# Reviewing a minibinder against archaeal ArsC

A phenylalanine on one helix of the archaeal protein ArsC is the landmark of this site, its ring surrounded by aromatic side chains from an 84-residue minibinder.

Target sequence: MKILFICKHNKFRSKVSESIFNQLNKNKKILAESAGLIGSDHPTPESVVNVLMEKGYDLKDRIARRVDSSKINNYDLLVIVADNVDPAFFKNSFNGEIIWWKITDCIDTDIPGIRKRVDEIEEKVKVLARGFN

Starting binder: QKEEKKKKAEEIKKEFREELEEVIEEAAEEDEDFDEEEYQEMMDFFLEMYTPALENNPDKIEEVAEEYRKFFRKYMRYFRKDKL

Folding the sequences together gives this model.
Amino acid sequence: MKILFICKHNKFRSKVSESIFNQLNKNKKILAESAGLIGSDHPTPESVVNVLMEKGYDLKDRIARRVDSSKINNYDLLVIVADNVDPAFFKNSFNGEIIWWKITDCIDTDIPGIRKRVDEIEEKVKVLARGFN
Amino acid sequence: QKEEKKKKAEEIKKEFREELEEVIEEAAEEDEDFDEEEYQEMMDFFLEMYTPALENNPDKIEEVAEEYRKFFRKYMRYFRKDKL
């Protein structure tokens, strides 16, 4: 099974989701990746990395990547980690299941806001990962 | 008949691209923080996802096209503020 976590730029919400999932998941048959609807020349901010590290999660791959629409059906599950990306956008092109976590964005200097969103994502990822065990 | 359906899908995709370009021009006039490169990437992505939807639903091409137009207009106004 392959999971793709999606947000706008792949610098925050989807990167956090991938990092936490891959470090909590014990099922080697499950692969998780992340991407953004659009690209970015900027990596995941240090503030996001530091908040993850406070919680014991290591984010090693900070490079923002765009969704490859030609390979979207290589995934079995899309998890949209953005409040403003509607699953209906994918429904006529994607054959698998879509989950929607309506997580809002914040700026990279808003440390309390980053912590709040990381906590919310961690809770949802724990539930998701537990379902594969 | 598959050739005819493919040509129709390509014509609709061309019309959709022209309509999206008009929406992009309108957004650029209204918002000085508008990033044209970001907008072009979003348009290309929408069109990439849209093409299979048209080809897989030839009997409902107009309904599918309208659904994607509504998404693109909503997406453009809503996502421009996200930074991460």

That ring is target F89, and it meets binder F45 and F46 on helix 2 and Y68 and F71 on helix 3. The binder's C-terminal tail reaches target loops around K8 and D105. All structures and outcomes here are computed predictions, not laboratory measurements. Each candidate is built on and compared with the reference, the best design so far, and substitutions always refer to the binder.

## 1. Position 83

K83→R is predicted to be tolerated, leaving the reference unchanged. This tail residue loses its packing on target I107 but keeps its backbone hydrogen bonds to K11 and D105, which suggests that the main chain matters most here.

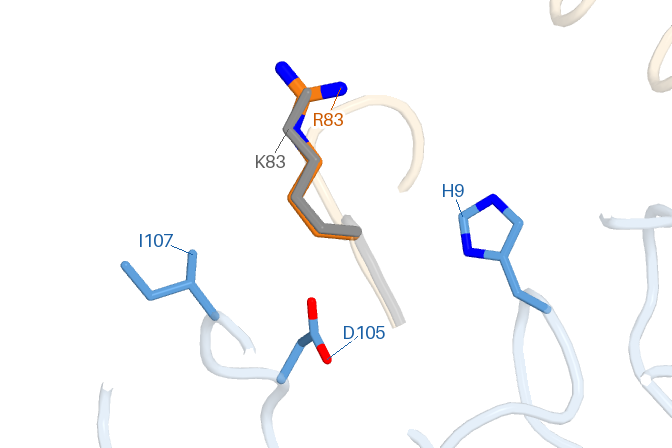
K83→R near target H9, D105 and I107, with the old side chain gray, the new one orange and target residues blue. Here and below, any dashes link polar atoms that lie close in one sampled model; the text goes by what most predictions agree on, which may be fewer bonds.

## 2. Positions 48 and 83

E48→Q/K83→A makes no appreciable predicted difference and is not kept. On helix 2, glutamine retains a hydrogen bond to target S69, now involving backbone, while alanine preserves the tail's backbone bonds. Binder E38 loses its contacts with target K8, H9 and I38 at no evident net cost.

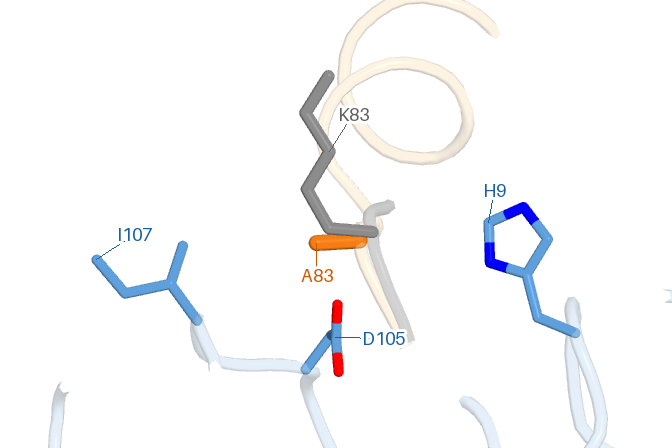
K83→A beside target H9, D105 and I107.

## 3. Position 84

L84→I is predicted to be neutral, so the reference stays. The terminal leucine rests on target F12, P45, C106 and D108. Isoleucine also reaches K11, I107 and I114, and trades a backbone bond to D105 for one to H9. Broader contact alone brings no clear gain.

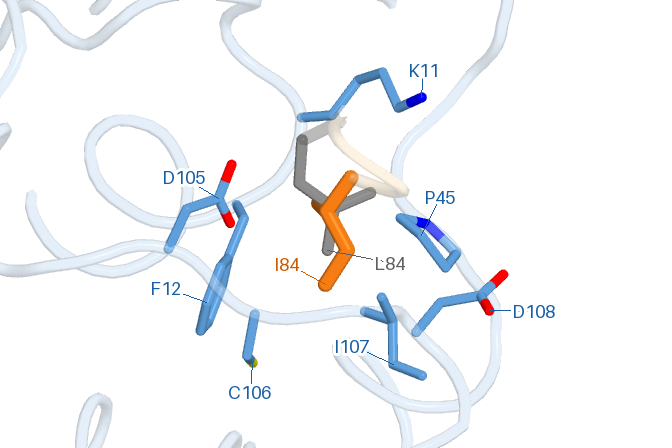
L84→I among target K11, F12, P45 and D105 through D108.

## 4. Positions 52 and 84

With P52→I/L84→I, the candidate is expected to be a much stronger binder and becomes the reference. Proline on helix 2 only grazes target S93, whereas isoleucine packs against S69 and S93, and neighboring binder A53 gains a backbone bond to S93. I84 makes its broader contacts while keeping the D105 bond.

Since L84→I alone is neutral, position 52 probably drives the gain, although the two could cooperate. Replacing proline also restores a backbone NH, which may steady the helix.

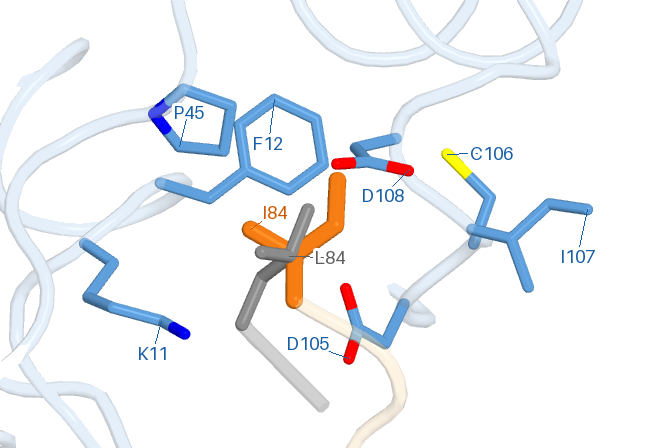
L84→I against target K11, F12, P45 and D105 through D108.

## 5. Position 42

M42→L is predicted to be damaging and is set aside. Methionine on helix 2 lies against target L37, I38 and F89, but leucine loses I38. The shorter, branched chain may fit this hydrophobic patch less well in the current design.

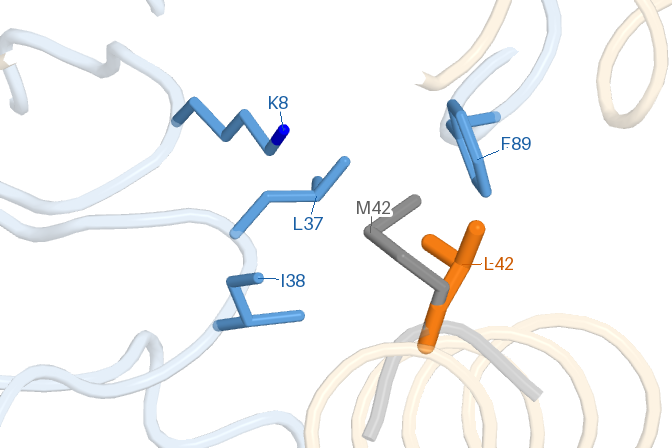
M42→L with target K8, L37, I38 and F89.

## 6. Positions 41 and 84

E41→D/I84→Y is expected to give a weaker binder and is dropped. Aspartate on helix 2 preserves both the packing on target I38 and the salt bridge to R66. Tyrosine keeps only I107 of isoleucine's partners. A ring too bulky for that niche is the likelier cause, though neither substitution is tested alone.

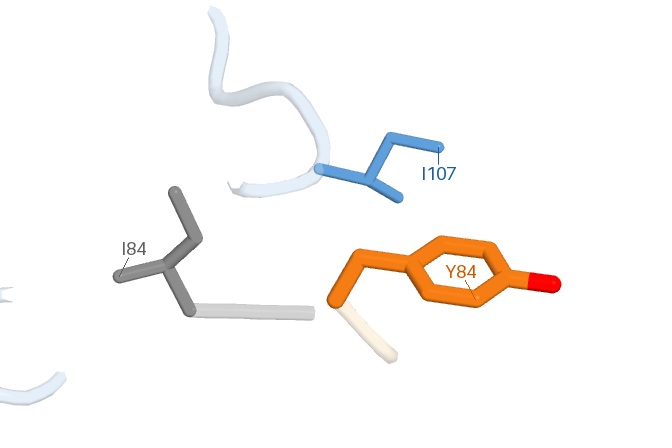
I84→Y near target I107, with the old binder laid onto the new pose.

## 7. Position 64

The prediction for V64→K is damaging, and the reference holds. Valine on helix 3 hardly reaches target N92, while lysine packs on it and forms a hydrogen bond. However, binder M49, A53 and N56 all lose hydrogen bonds to target S93, so the new contact may come at the expense of helix 2's seating.

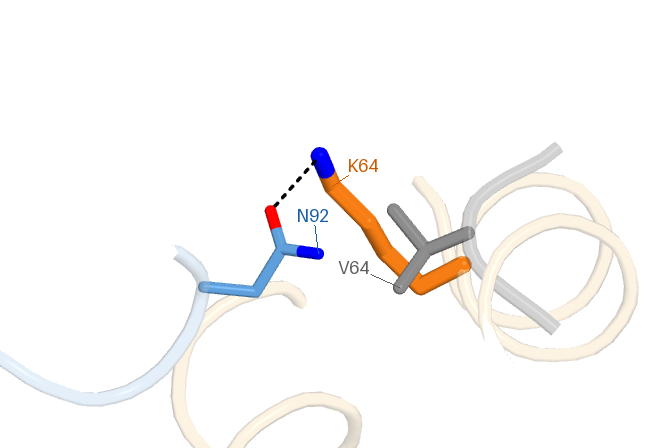
V64→K beside target N92.

## 8. Position 84

A weaker binder is expected from I84→K, which is not retained. Lysine makes no lasting target contact, and nearby binder D82 loses its salt bridge to target R13. A charged, flexible chain appears unable to hold the tail in the largely nonpolar niche that isoleucine fills.

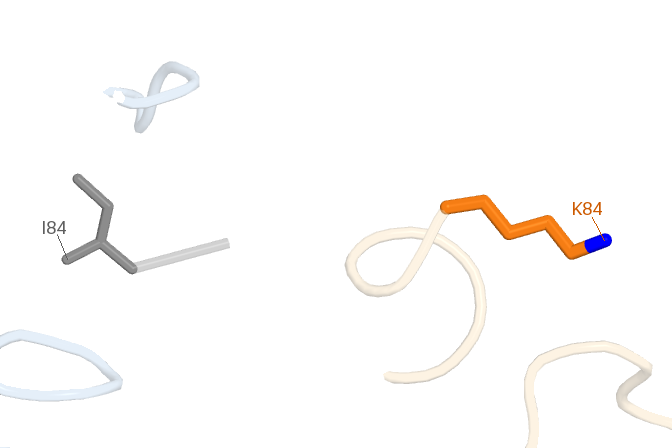
I84→K with the old binder laid onto the new pose and no target residue close enough to draw.

## 9. Position 42

M42→Y is predicted to be damaging and is discarded. Tyrosine keeps methionine's partners, adds target K8 and hydrogen-bonds to the backbone of target N84. Binder I84, meanwhile, slips off target I114. The ring may crowd the interface, but the contacts give no clear explanation.

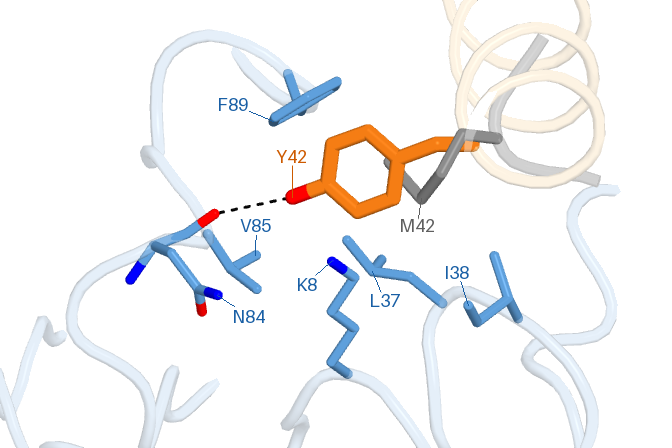
M42→Y among target K8, L37, I38, N84, V85 and F89.

## 10. Positions 67 and 84

E67→M/I84→R is expected to make a far weaker binder, so neither is kept. On helix 3, methionine gives up a salt bridge to target K91 and a hydrogen bond to N92, merely packing on N92 instead. Arginine, like lysine, finds no stable contact at the tail's end, and binder E38 also disengages. Either substitution could contribute.

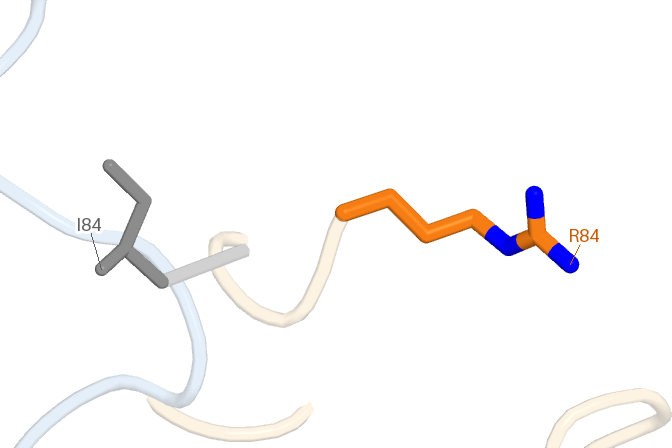
I84→R with the old binder laid onto the new pose and no target residue within drawing range.

## 11. Position 83

K83→I is predicted to be tolerated, without displacing the reference. Isoleucine loses target C106 but keeps I107 and the backbone bond to D105. That bond survives with every side chain tried here, which may explain the position's flexibility.

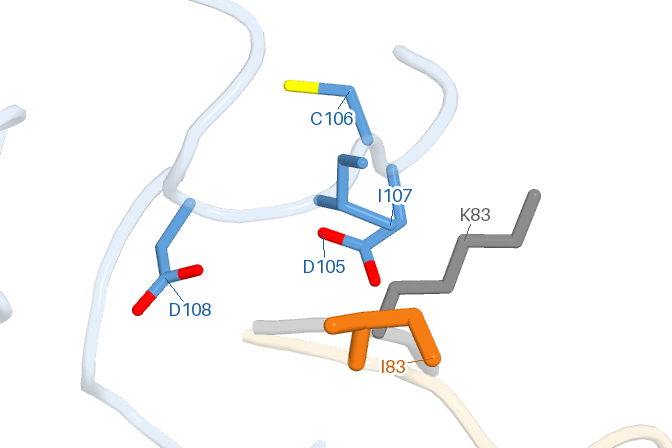
K83→I alongside target D105, C106, I107 and D108.

## 12. Position 56

Little predicted change follows N56→H, and asparagine stays. At this helix 2 position it hydrogen-bonds to the backbone of target N92 and S93. Histidine keeps the S93 bond and packs on that residue, apparently an even trade.

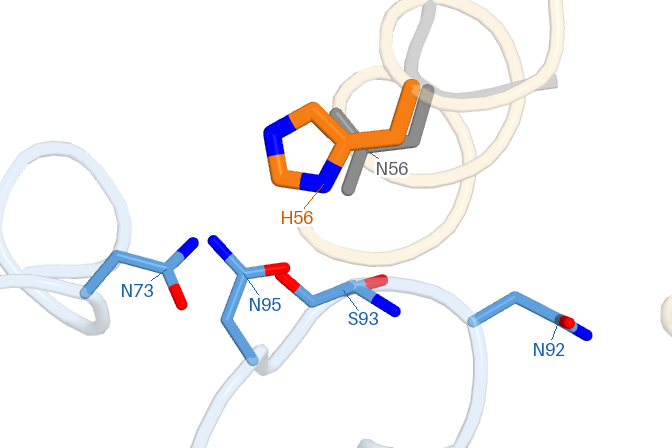
N56→H near target N73, N92, S93 and N95.

## 13. Position 41

E41→K is predicted to be tolerated but is not adopted. Reversing the charge removes the salt bridge to target R66, while packing on I38 persists. The bridge seems dispensable, as solvent-exposed ion pairs often are.

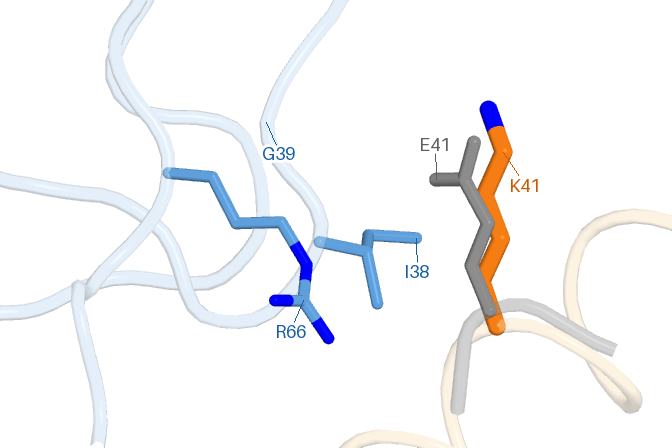
E41→K beside target I38, G39 and R66.

## 14. Positions 56 and 68

For N56→K/Y68→D, predicted binding is about the same, and the reference stands. Lysine swaps asparagine's bonds for packing on target S93 and a hydrogen bond to N95. On helix 3, aspartate keeps tyrosine's contact with target N92 and adds a hydrogen bond. These gains may offset the backbone bonds that binder M49 and A53 lose to target S93.

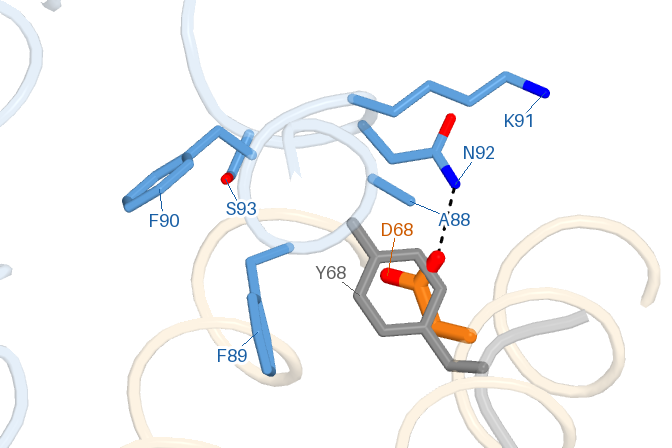
Y68→D facing target residues A88 through S93.

## 15. Position 48

E48→K is predicted to be severely damaging and is rejected. Lysine still touches target S69 but loses the hydrogen bond, and some tail contacts go too. Glutamine is tolerated in candidate 2, so a negative charge may be optional. The likelier problem is the missing bond, or a positive charge near target R66.

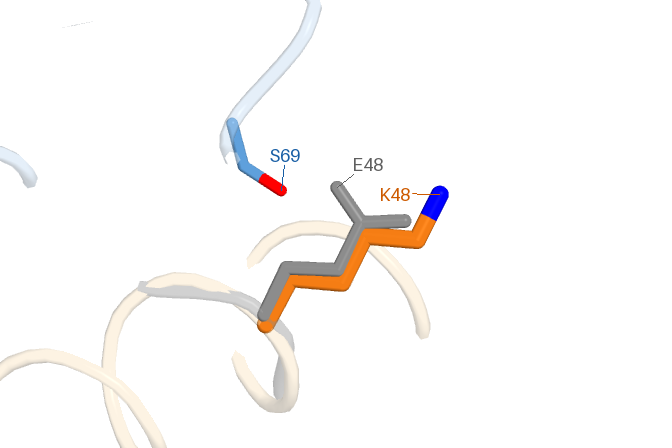
E48→K against target S69.

## 16. Positions 38 and 41

A far weaker binder is expected with E38→N/E41→S, and the pair is dropped. On helix 2, asparagine loses glutamate's salt bridge to target K8, hydrogen bond to H9 and packing on I38. Serine hydrogen-bonds to target R66 but also leaves I38, and the pose shifts. Earlier candidates tolerate losing either salt bridge, so releasing I38 from both positions may matter more.

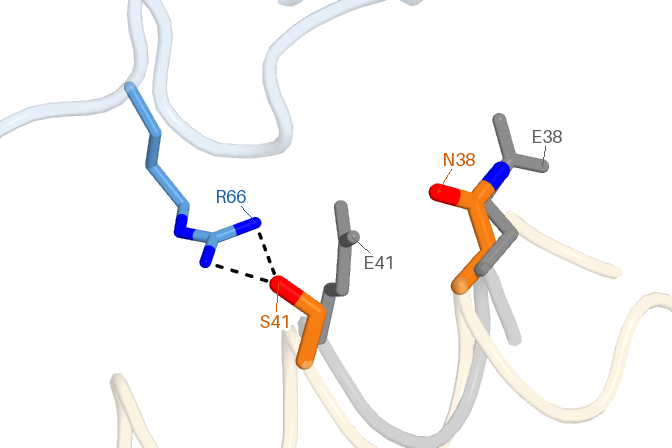
E38→N/E41→S near target R66, with the old binder laid onto the new pose.

## 17. Position 52

I52→T is predicted to be highly damaging, so isoleucine remains. The smaller, polar threonine only brushes target S69 and S93, and binder M49 and A53 lose their backbone bonds to S93. Together with candidate 4, this suggests that the position needs enough nonpolar bulk to span both serines.

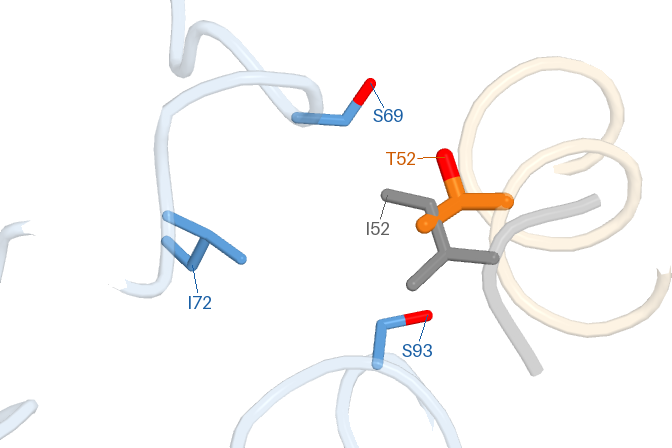
I52→T among target S69, I72 and S93.

## 18. Position 79

F79→Y is expected to give a stronger binder and becomes the reference. The tail's ring still packs on target K8, and the added hydroxyl plausibly supplies the new hydrogen bond to it. Binder D82 also gains a salt bridge to K8. Elsewhere, binder E38 loses its bond to target H9, and binder M42 loses target L37.

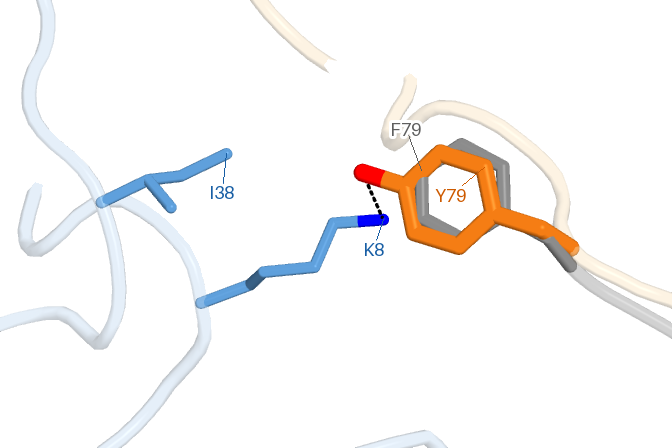
F79→Y with target K8 and I38.

## 19. Position 42

M42→L is predicted to be advantageous and is carried forward. The contacts do not explain this: leucine only skims target I38 and F89, where methionine packs, and the bridge from binder D82 to target K8 disappears. The same substitution is damaging in candidate 5, before Y79 is present, so its effect appears to depend on context.

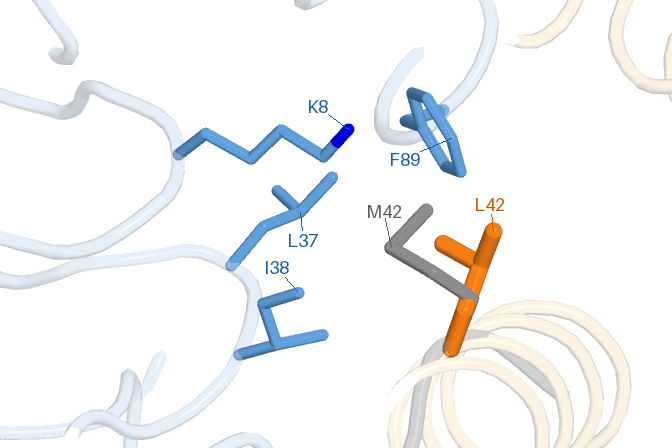
M42→L near target K8, L37, I38 and F89.

## The resulting design

The best design combines M42→L/P52→I/F79→Y/L84→I. It is expected to be a much stronger binder than the start, and its interface is predicted with confidence.

Final binder: QKEEKKKKAEEIKKEFREELEEVIEEAAEEDEDFDEEEYQELMDFFLEMYTIALENNPDKIEEVAEEYRKFFRKYMRYYRKDKI

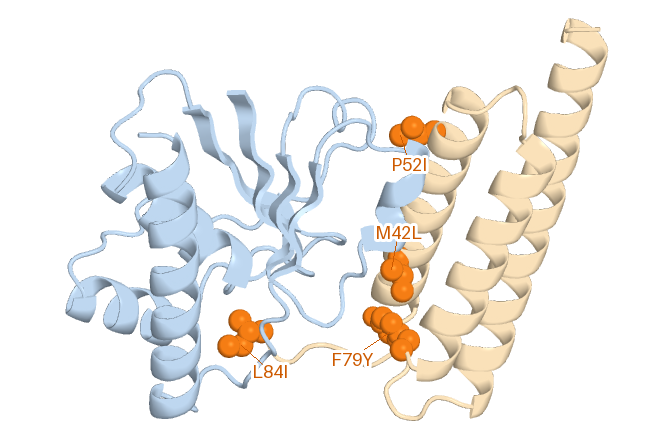
The final complex, with the target pale blue, the binder pale orange and side chains that differ from the start as orange spheres.

## What this target wants

The predictions favor a nonpolar core around target L37, F89 and F90, supplied by binder F45, F46, M49, F71 and Y75, although none of these is varied here. Beside it, they favor isoleucine at binder position 52 to span target S69 and S93, and a hydrogen-bonding partner for S69 at position 48. In the tail, they favor tyrosine at 79 against target K8, and isoleucine or leucine at 84 against target F12, P45 and C106. Position 42 prefers a medium aliphatic chain, with leucine ahead only once Y79 is present.

Binder positions 41, 56 and 83 allow some variety. The predictions argue against lysine at 48 or 64, proline or threonine at 52, tyrosine at 42, charged or bulky aromatic residues at 84, and shortening 38 and 41 together.